Mutating an antibody against an ACT domain-containing protein

Our target was an ACT domain-containing protein from Nitrososphaerota: MSRRRLLVRLSNSYEAVLKLLLFAKQGRISLRELHLKSDDDEISAEMVVEAPPEKVDWFVKKASGSPIVIECRSLE

Our starting binder was an antibody Fv: VH: QVQLQQSGAELVKPGASVKISCKASGYTSTYYDMNWVKQRPGKGLEWIGQIRPRSGITNYNGKFKGKATLTADKSSSTAYMQFSSLTSEDSAVYFCARTHGGGSDGLVYWGQGTTLTVSS VL: DIQMTQTTSSLSASLGDRVSISCRASQDIVGFLNWYQQKPDGTVKLLIHYTSTLQSGVPSRFSGSGFGTDYSLTITNLEQEDIATYFCQQYLDNPYTFGAGTKLEIK

Computed backbone of the complex, before any changes:
């Protein structure tokens, strides 16, 4: 199990948030915290997740390859 | 009200490069995604990729990565798609199509299409 | 890649009919599905986004439904202007993919 803090910049839409959460569910990622802020351009998501390191790495790669994700990076 | 005008038909030789333009008018926001779609005669549609003109960030269909390059010029409201190393498989009609605003994945506005013919 | 299948390539119907066009995804796309109309002159128009949301300016005789892997576009009271090819498109995952299209003809 690995606890990671992720910063995710998303397209400003409900669909972008829905897709992010679906990716987390698909990866069986335990979501500990989710903080969302939006402006006219983007949604900023700060996620604290807990899962085996390979699943967290899969999630970051999956999100980073999605058109709705502007940026996804790990802080830890 | 948003209109997309694409550059005219292209007839090119194999191995050449081509740059197709798509100019937007009637809209003042830069919060949208410009997409490019390929349609070969009698075939379905293939998504090539998208660009966010405001940031320049691109996302490609892996099939077209290295083949197509998407750019945009915010000052002229024009998006570009450049192909390199053209082959006969690249002969198709190419559409630019865009979302209404940022974050929408529906392609609300479509250009008229640009026919590209790659012939020896 | 998520494959989108429209098993009916061509459909013939009469004015005033009700028709349905099917689209099936190779995996659950969770409603991330659009429908497009391409007229014979090549012009393309978004009809429906996210399964069932009718795009502004599209007649209410168009509707969409489905969930999971199975989706459909329904046209009631068929009119001459509905002669077109209809494409579904998934936008859940990169690459976004289209069905092969269903050509609607009026007999």
């Amino acid at each position: 199990m690995s606890r990671r803090r992720l910063l995710v910049r998303l397209s400003n839409s409900y669909e972008a948030v829905l897709k992010l959460l679906l990716f987390a569910k698909q990866g069986r990622i335990s979501l500990r915290e989710l903080h969302l802020k939006s402006d006219d351009d983007e949604i900023s998501a700060e996620m604290v997740v807990e899962a085996p390191p390979e699943k967290v790495d899969w999630f970051v790669k999956k999100a980073s390859g999605s058109p709705i994700v502007i940026e996804c990076r790990s802080l830890e | 009200q948003v209109q997309l005008q694409q550059s005219g038909a292209e007839l090119v030789k194999p191995g050449a490069s081509v740059k197709i333009s798509c100019k937007a008018s009637g809209y003042t926001s830069t919060y949208y995604d410009m997409n490019w779609v390929k349609q070969r005669p009698g075939k379905g549609l293939e998504w090539i990729g998208q660009i966010r003109p405001r940031s320049g960030i691109t996302n490609y269909n892996g099939k077209f990565k290295g083949k197509a390059t998407l750019t945009a010029d915010k000052s002229s409201s024009t998006a570009y798609m450049q192909f390199s190393s053209l082959t006969s498989e690249d002969s198709a009609v190419y559409f630019c199509a865009r979302t209404h605003g940022g974050g929408s994945d529906g392609l609300v506005y479509w250009g008229q299409g640009t026919t590209l013919t790659v012939s020896s | 890649d998520i494959q989108m299948t429209q098993t009916t390539s061509s459909l013939s119907a009469s004015l005033g009919d009700r028709v349905s066009i099917s689209c099936r995804a190779s995996q659950d796309i969770v409603g991330f599905l659009n429908w497009y109309q391409q007229k014979p002159d090549g012009t393309v128009k978004l009809l429906i986004h996210y399964t069932s949301t009718l795009q502004s300016g599209v007649p209410s005789r168009f509707s969409g439904s489905g969930f999971g892997t199975d989706y459909s576009l329904t046209i009631t009271n068929l009119e001459q202007e509905d002669i077109a090819t209809y494409f579904c498109q998934q936008y859940l995952d990169n690459p976004y993919t289209f069905g092969a299209g269903t050509k609607l003809e009026i007999k």

The site combined a helical face bearing Glu15, Lys19 and Leu22 with the stretch from Lys62 to Ile70, which loops through Pro67. Ser11 and Asp41 lay within reach too. Target residues carry no prefix, while H: and L: mark the antibody's heavy and light chains, each numbered sequentially.

Every structure and every effect on binding here came from computation, not experiment. Each variant was built on and compared with the best design so far, which I'll call the parent.

We began with H:G101I and L:D93N. H:Gly101, in CDR-H3, had no lasting contact with the target, while L:Asp93, in CDR-L3, formed a salt bridge with Lys62. Computed binding went down. The complex could not be modelled reliably, so losing the charge opposite Lys62 was only one possible cause, and replacing a flexible glycine another.

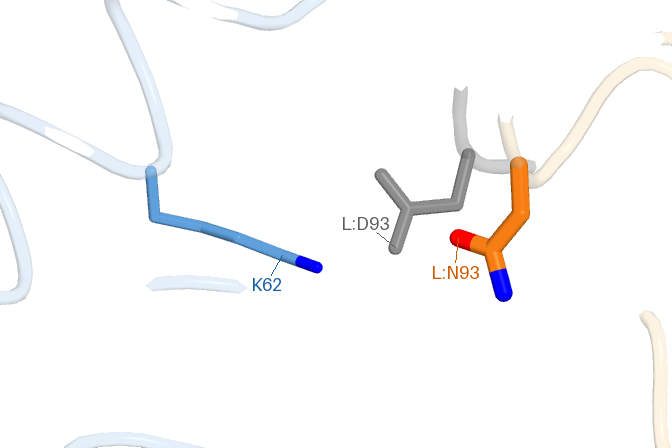
L:D93N is shown by Lys62, with the old side chain gray, the new one orange and the target blue. Only one of the repeated predictions is pictured each time, with dashes for its possible hydrogen bonds; the text counts only contacts that most of the models share.

Next came two CDR-H3 mutations, H:H100R and H:D105E. The histidine had no regular partner on the target, and the aspartate paired with Lys19. Computed binding went up, and this variant became the parent. H:Arg100 found no partner either. H:Glu105 kept the salt bridge and reached Ile68, though it came near the like-charged Glu15, which also gained a hydrogen bond from L:His49. The longer acid may have fitted better, but neither mutation was tested alone.

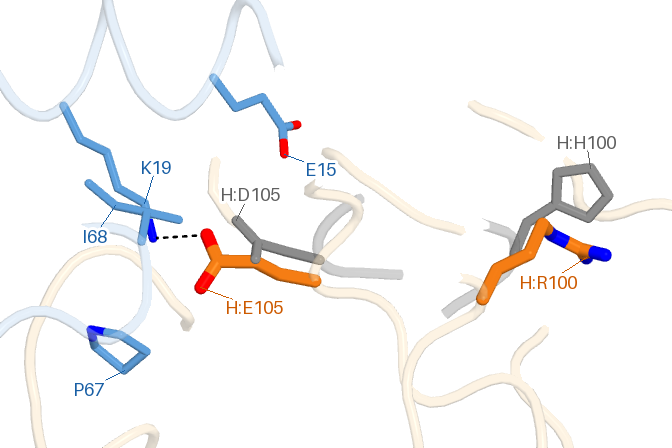
H:D105E and H:H100R are shown with Glu15, Lys19, Pro67 and Ile68.

H:N59Y replaced a CDR-H2 asparagine that rested against Pro67. Computed binding went up, so the tyrosine was carried forward. It lay against Ser66 and Pro67 and hydrogen-bonded to the backbone of Val69. Aromatic rings pack well on proline, and this fit apparently outweighed the contacts lost between H:Gln50 and Pro67 and between H:Ile57 and Ile70.

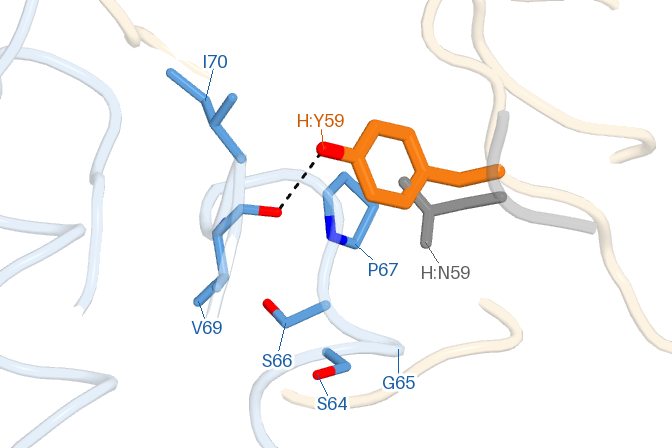
H:N59Y is shown beside Gly65, Ser66, Pro67 and Val69.

In the light chain, L:F32W was paired with L:L92I. The CDR-L1 phenylalanine sat against Glu15, Lys19 and Leu22, while the CDR-L3 leucine grazed Lys19, Leu22 and Phe23. Computed binding went down sharply. No dependable structure emerged, so crowding against the helix by the larger ring or the beta-branched isoleucine remained a guess.

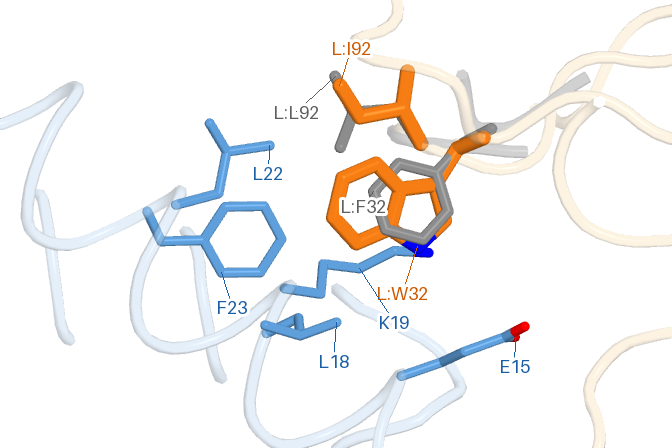
L:F32W and L:L92I are shown with Glu15, Leu18, Lys19, Leu22 and Phe23.

H:D33W put tryptophan in place of a CDR-H1 aspartate that had no stable hold on the target. Computed binding went down. The tryptophan hydrogen-bonded to Ser11, but H:Arg52 lost its own bond there and paired with Asp41, and H:Trp47 left Pro67. H:Gln50 and H:Ile57 gained contacts, which seemingly did not repay the disturbance.

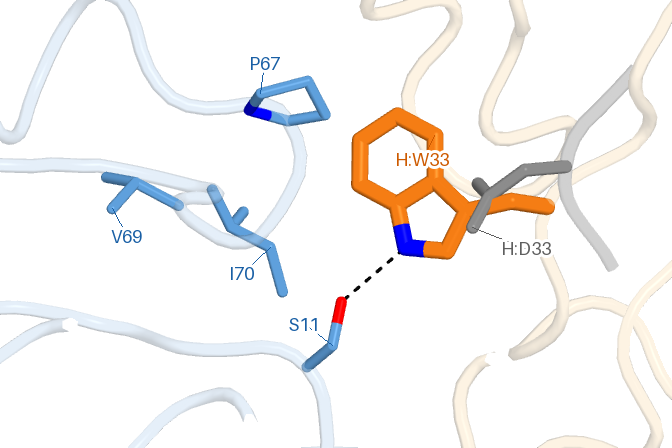
H:D33W is shown with Ser11, Pro67, Val69 and Ile70.

Nearby, H:Y31F removed the hydroxyl from a tyrosine that leaned on Asp41 and hydrogen-bonded to it. Computed binding went up, making this the new parent. Yet H:Phe31 had no persistent contact, and H:Arg54 lost its salt bridge to Asp41. The contacts did not explain the gain, though they suggested that Asp41 was dispensable.

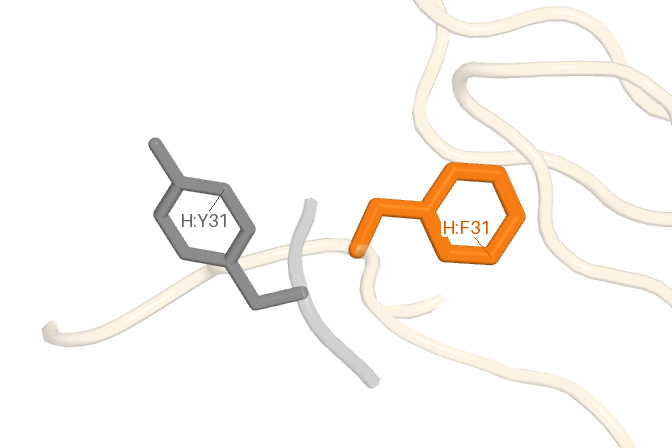
H:Y31F is shown with the earlier binder overlaid on the new pose and no target residue close enough to draw.

Then H:D33W was combined with H:P53T in CDR-H2. Neither original residue consistently touched the target. Computed binding went down a long way. The threonine stayed out of contact, while the tryptophan again took Ser11. H:Arg52 lost its bonds to Ser11 and the Pro67 backbone, and H:Trp47 came off Pro67. Those losses probably mattered more than the renewed contacts with Asp41.

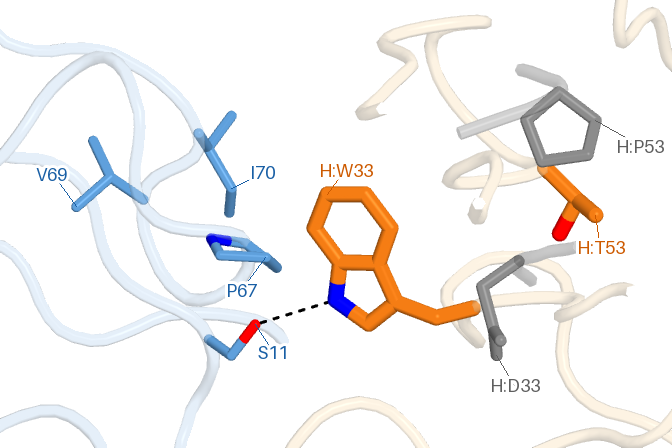
H:D33W and H:P53T are shown with Ser11, Pro67, Val69 and Ile70.

H:S29F enlarged a CDR-H1 serine that did not engage the target. Here computed binding went down. The phenylalanine did not engage it either, and L:His49 lost its hydrogen bond to Glu15. An indirect effect through loop shape was possible, but the contacts offered no clear mechanism.

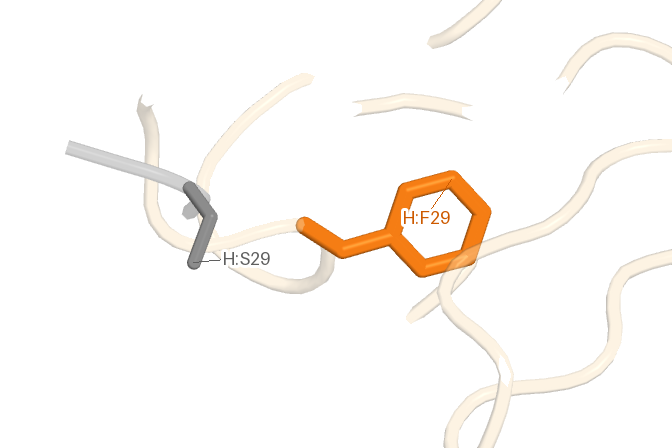
H:S29F is shown with the earlier binder overlaid on the new pose and no target residue within drawing range.

Another variant joined H:D33W, at the uncontacted aspartate, to L:V30F, at a CDR-L1 valine touching Leu22. Computed binding went down steeply. L:Phe30 simply kept the Leu22 contact, whereas H:Trp33 bonded to Ser11, H:Arg52 lost its bonds to Ser11 and Pro67, and H:Trp47 left the proline. That familiar rearrangement made the tryptophan a suspect without clearing the phenylalanine.

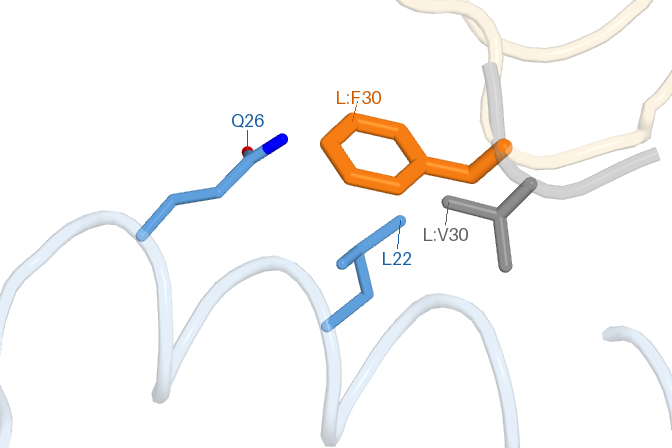
L:V30F is shown with Leu22 and Gln26.

H:Y59F came together with L:Y50W. In this parent, H:Tyr59 covered Gly65, Ser66 and Pro67 and bonded to the Val69 backbone, while L:Tyr50, in CDR-L2, only brushed Glu15. Computed binding went down by a wide margin. H:Phe59 kept the packing but lost the hydrogen bond, and L:Trp50 settled against Glu15 and Leu18. The missing hydroxyl and the added bulk could both have contributed.

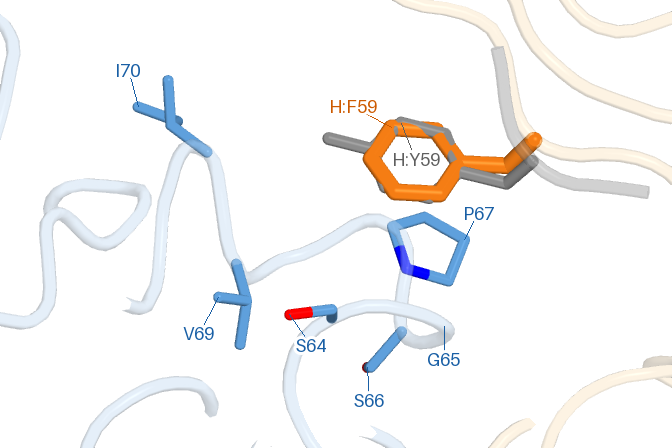
H:Y59F is shown with Gly65, Ser66, Pro67 and Val69.

H:D33W was then made alone in the parent carrying H:Phe31, where the aspartate still had no target partner. Computed binding went down heavily. Once more the tryptophan bonded to Ser11, while H:Arg52 lost its bonds to Ser11 and Pro67, now ending near the like-charged Arg9. This mutation sufficed for a large loss, most likely by displacing the arginine.

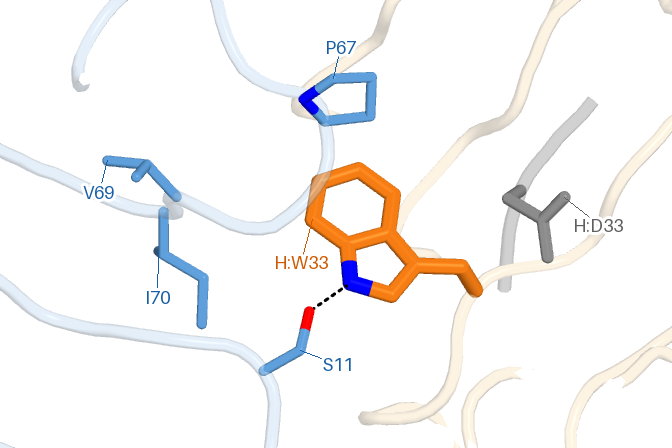
H:D33W is shown near Ser11, Pro67, Val69 and Ile70.

H:Y59D exchanged the tyrosine lying along the Pro67 loop for a short acid. Computed binding went far down. The aspartate held no contact, and the antibody shifted, with H:Gln50 and H:Arg52 bonding to the backbone from Ser64 to Ser66 as other contacts with Ser11, Glu15 and Pro67 broke. The ring may have helped to seat the antibody.

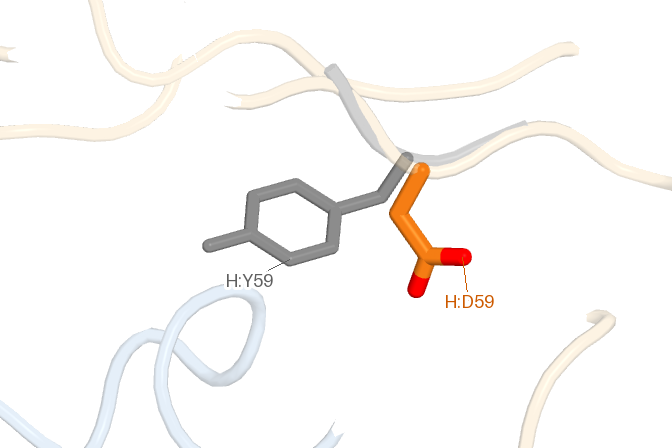
H:Y59D is shown with the earlier binder overlaid on the new pose and no target residue near enough to draw.

H:Y59G removed that same loop-covering side chain altogether. Computed binding again went down sharply. Glycine made no lasting contact, although H:Gln50 moved against Pro67. Since no charge was introduced this time, the missing tyrosine looked like the common cause.

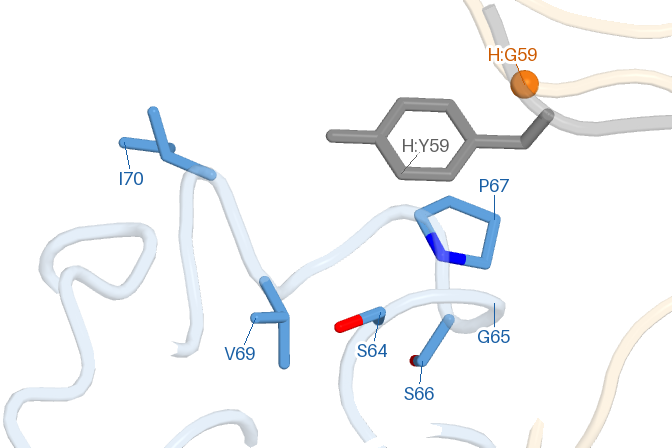
H:Y59G is shown with Gly65, Ser66, Pro67 and Val69.

L:D93K reversed the charge of the aspartate paired with Lys62. It sent computed binding a long way down. There was no trustworthy model to inspect, but repulsion between the lysines was plausible, and a need for negative charge here would also fit the earlier variant containing L:D93N.

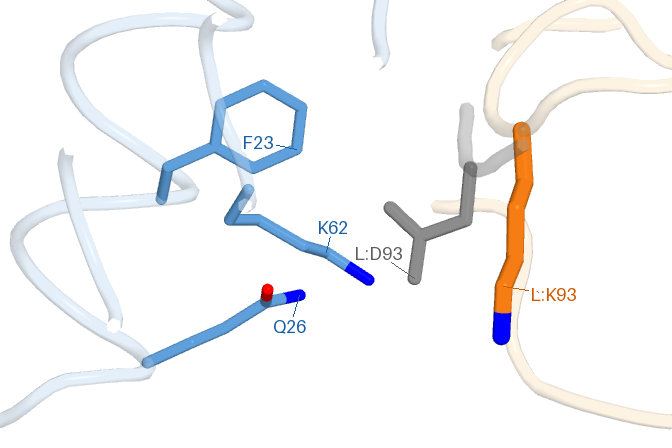
L:D93K is shown with Phe23, Gln26 and Lys62.

H:Y59F, now on its own, took only the hydroxyl from the tyrosine that covered the loop and bonded to Val69. Computed binding went down, though less than with aspartate or glycine. The ring still met Ser66 and Pro67 but lost Gly65 and the hydrogen bond, suggesting that ring and hydroxyl both contributed. The comparison also implied that L:Y50W had deepened the earlier loss.

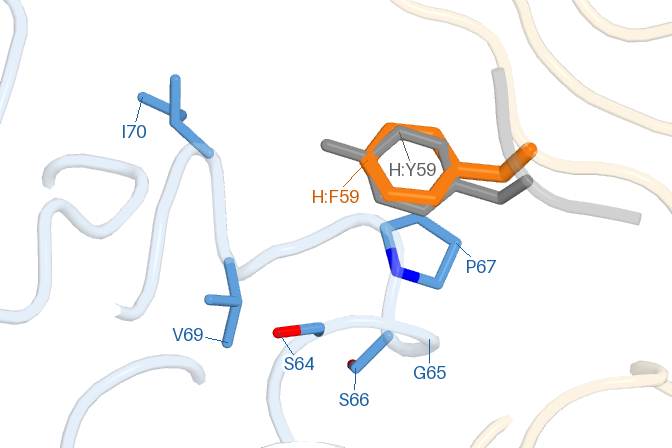
H:Y59F is shown beside Gly65, Ser66, Pro67 and Val69.

H:Y59P and L:F32L replaced two aromatic residues, the tyrosine on the Pro67 loop and the phenylalanine against Glu15 and Lys19. Computed binding went down greatly. The proline touched only Pro67, the leucine touched only Lys19, and H:Arg52 slipped off Ile70. Thinner packing on either patch could have been responsible.

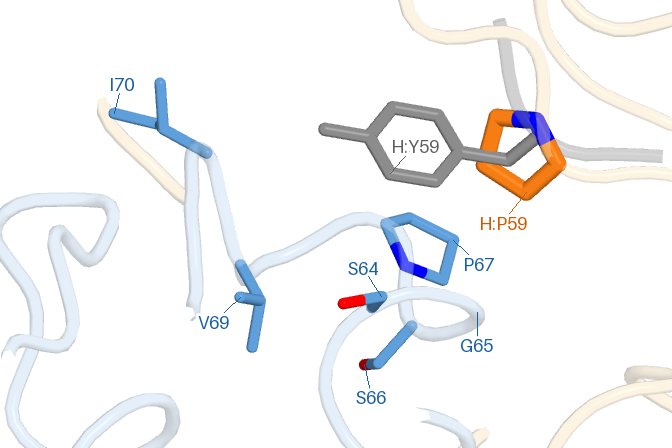
H:Y59P is shown with Gly65, Ser66, Pro67 and Val69.

In CDR-L3, L:Y91H was paired with L:D93F. The tyrosine lay against Glu15 and hydrogen-bonded to it, its backbone bonded to Lys19, and the aspartate bridged to Lys62. Computed binding went down steeply. The histidine kept only the backbone bond, and the phenylalanine rested on Phe23, Gln26 and Lys62. That packing apparently could not replace the polar pairings, although H:Trp47 and H:Arg52 lost contacts as well.

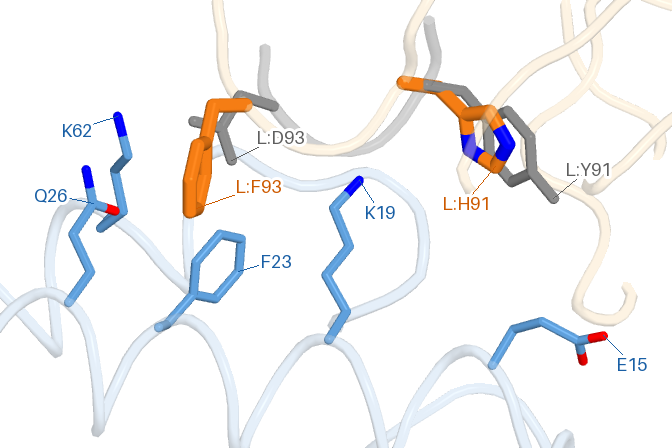
L:Y91H and L:D93F are shown with Glu15, Lys19, Phe23, Gln26 and Lys62.

In CDR-H2, H:Q50L accompanied H:R52T. The glutamine skimmed Pro67, while the arginine bonded to Ser11 and the Pro67 backbone and lay against Ile70. Computed binding went down by a large amount. The leucine packed against Pro67, but the threonine fell out of contact. Despite new CDR-H3 contacts with Asn12 and Glu15, the arginine's reach was probably missed, though this pair did not isolate it.

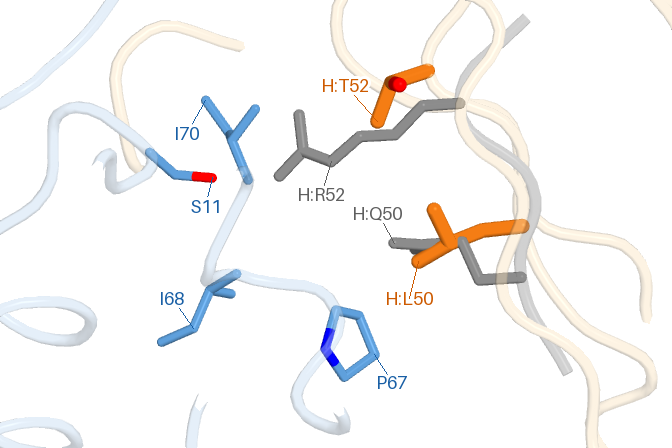
H:Q50L and H:R52T are shown with Ser11, Pro67, Ile68 and Ile70.

The best design overall therefore carried H:Y31F, H:N59Y, H:H100R and H:D105E. Its computed binding was far above that of the start, and its interface was predicted with confidence.

Its sequence was: VH: QVQLQQSGAELVKPGASVKISCKASGYTSTFYDMNWVKQRPGKGLEWIGQIRPRSGITYYNGKFKGKATLTADKSSSTAYMQFSSLTSEDSAVYFCARTRGGGSEGLVYWGQGTTLTVSS VL: DIQMTQTTSSLSASLGDRVSISCRASQDIVGFLNWYQQKPDGTVKLLIHYTSTLQSGVPSRFSGSGFGTDYSLTITNLEQEDIATYFCQQYLDNPYTFGAGTKLEIK

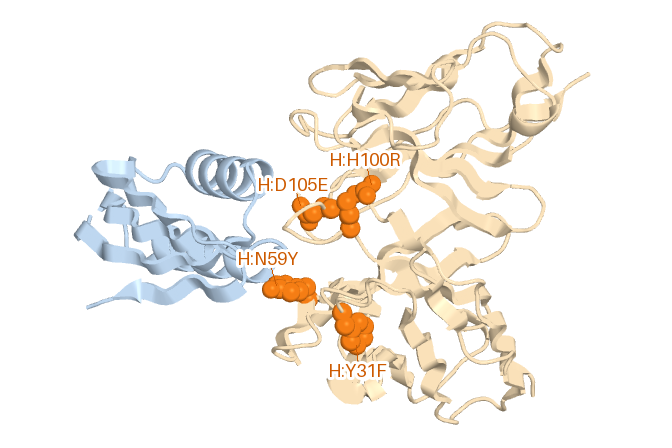
The whole final complex is shown with the target pale blue, the binder pale orange and the side chains changed from the start as orange spheres.

So what does this target want from a binder? On the Pro67 loop, the predictions favored H:Tyr59, with a ring to cover the loop and a hydroxyl to reach the Val69 backbone. H:Trp47 and H:Ile57 added packing nearby, and the long, hydrogen-bonding H:Arg52 linked the loop to Ser11. Opposite the lysines, the predictions favored acids, L:Asp93 for Lys62 and H:Glu105 for Lys19, the latter introduced together with H:Arg100. Around Glu15 and Lys19 they favored keeping the aromatic L:Phe32 and L:Tyr91, although that evidence came from paired mutations. At H:31 they preferred phenylalanine to tyrosine, even at the cost of contact with Asp41.

The predictions argued against tryptophan at H:33, phenylalanine at H:29, small side chains at H:59 and a positive charge at L:93, and no variant with a larger aromatic residue facing the helix came out ahead. Above all, they favored preserving the polar network around Ser11, Pro67 and the two lysines over adding contacts that disturbed it.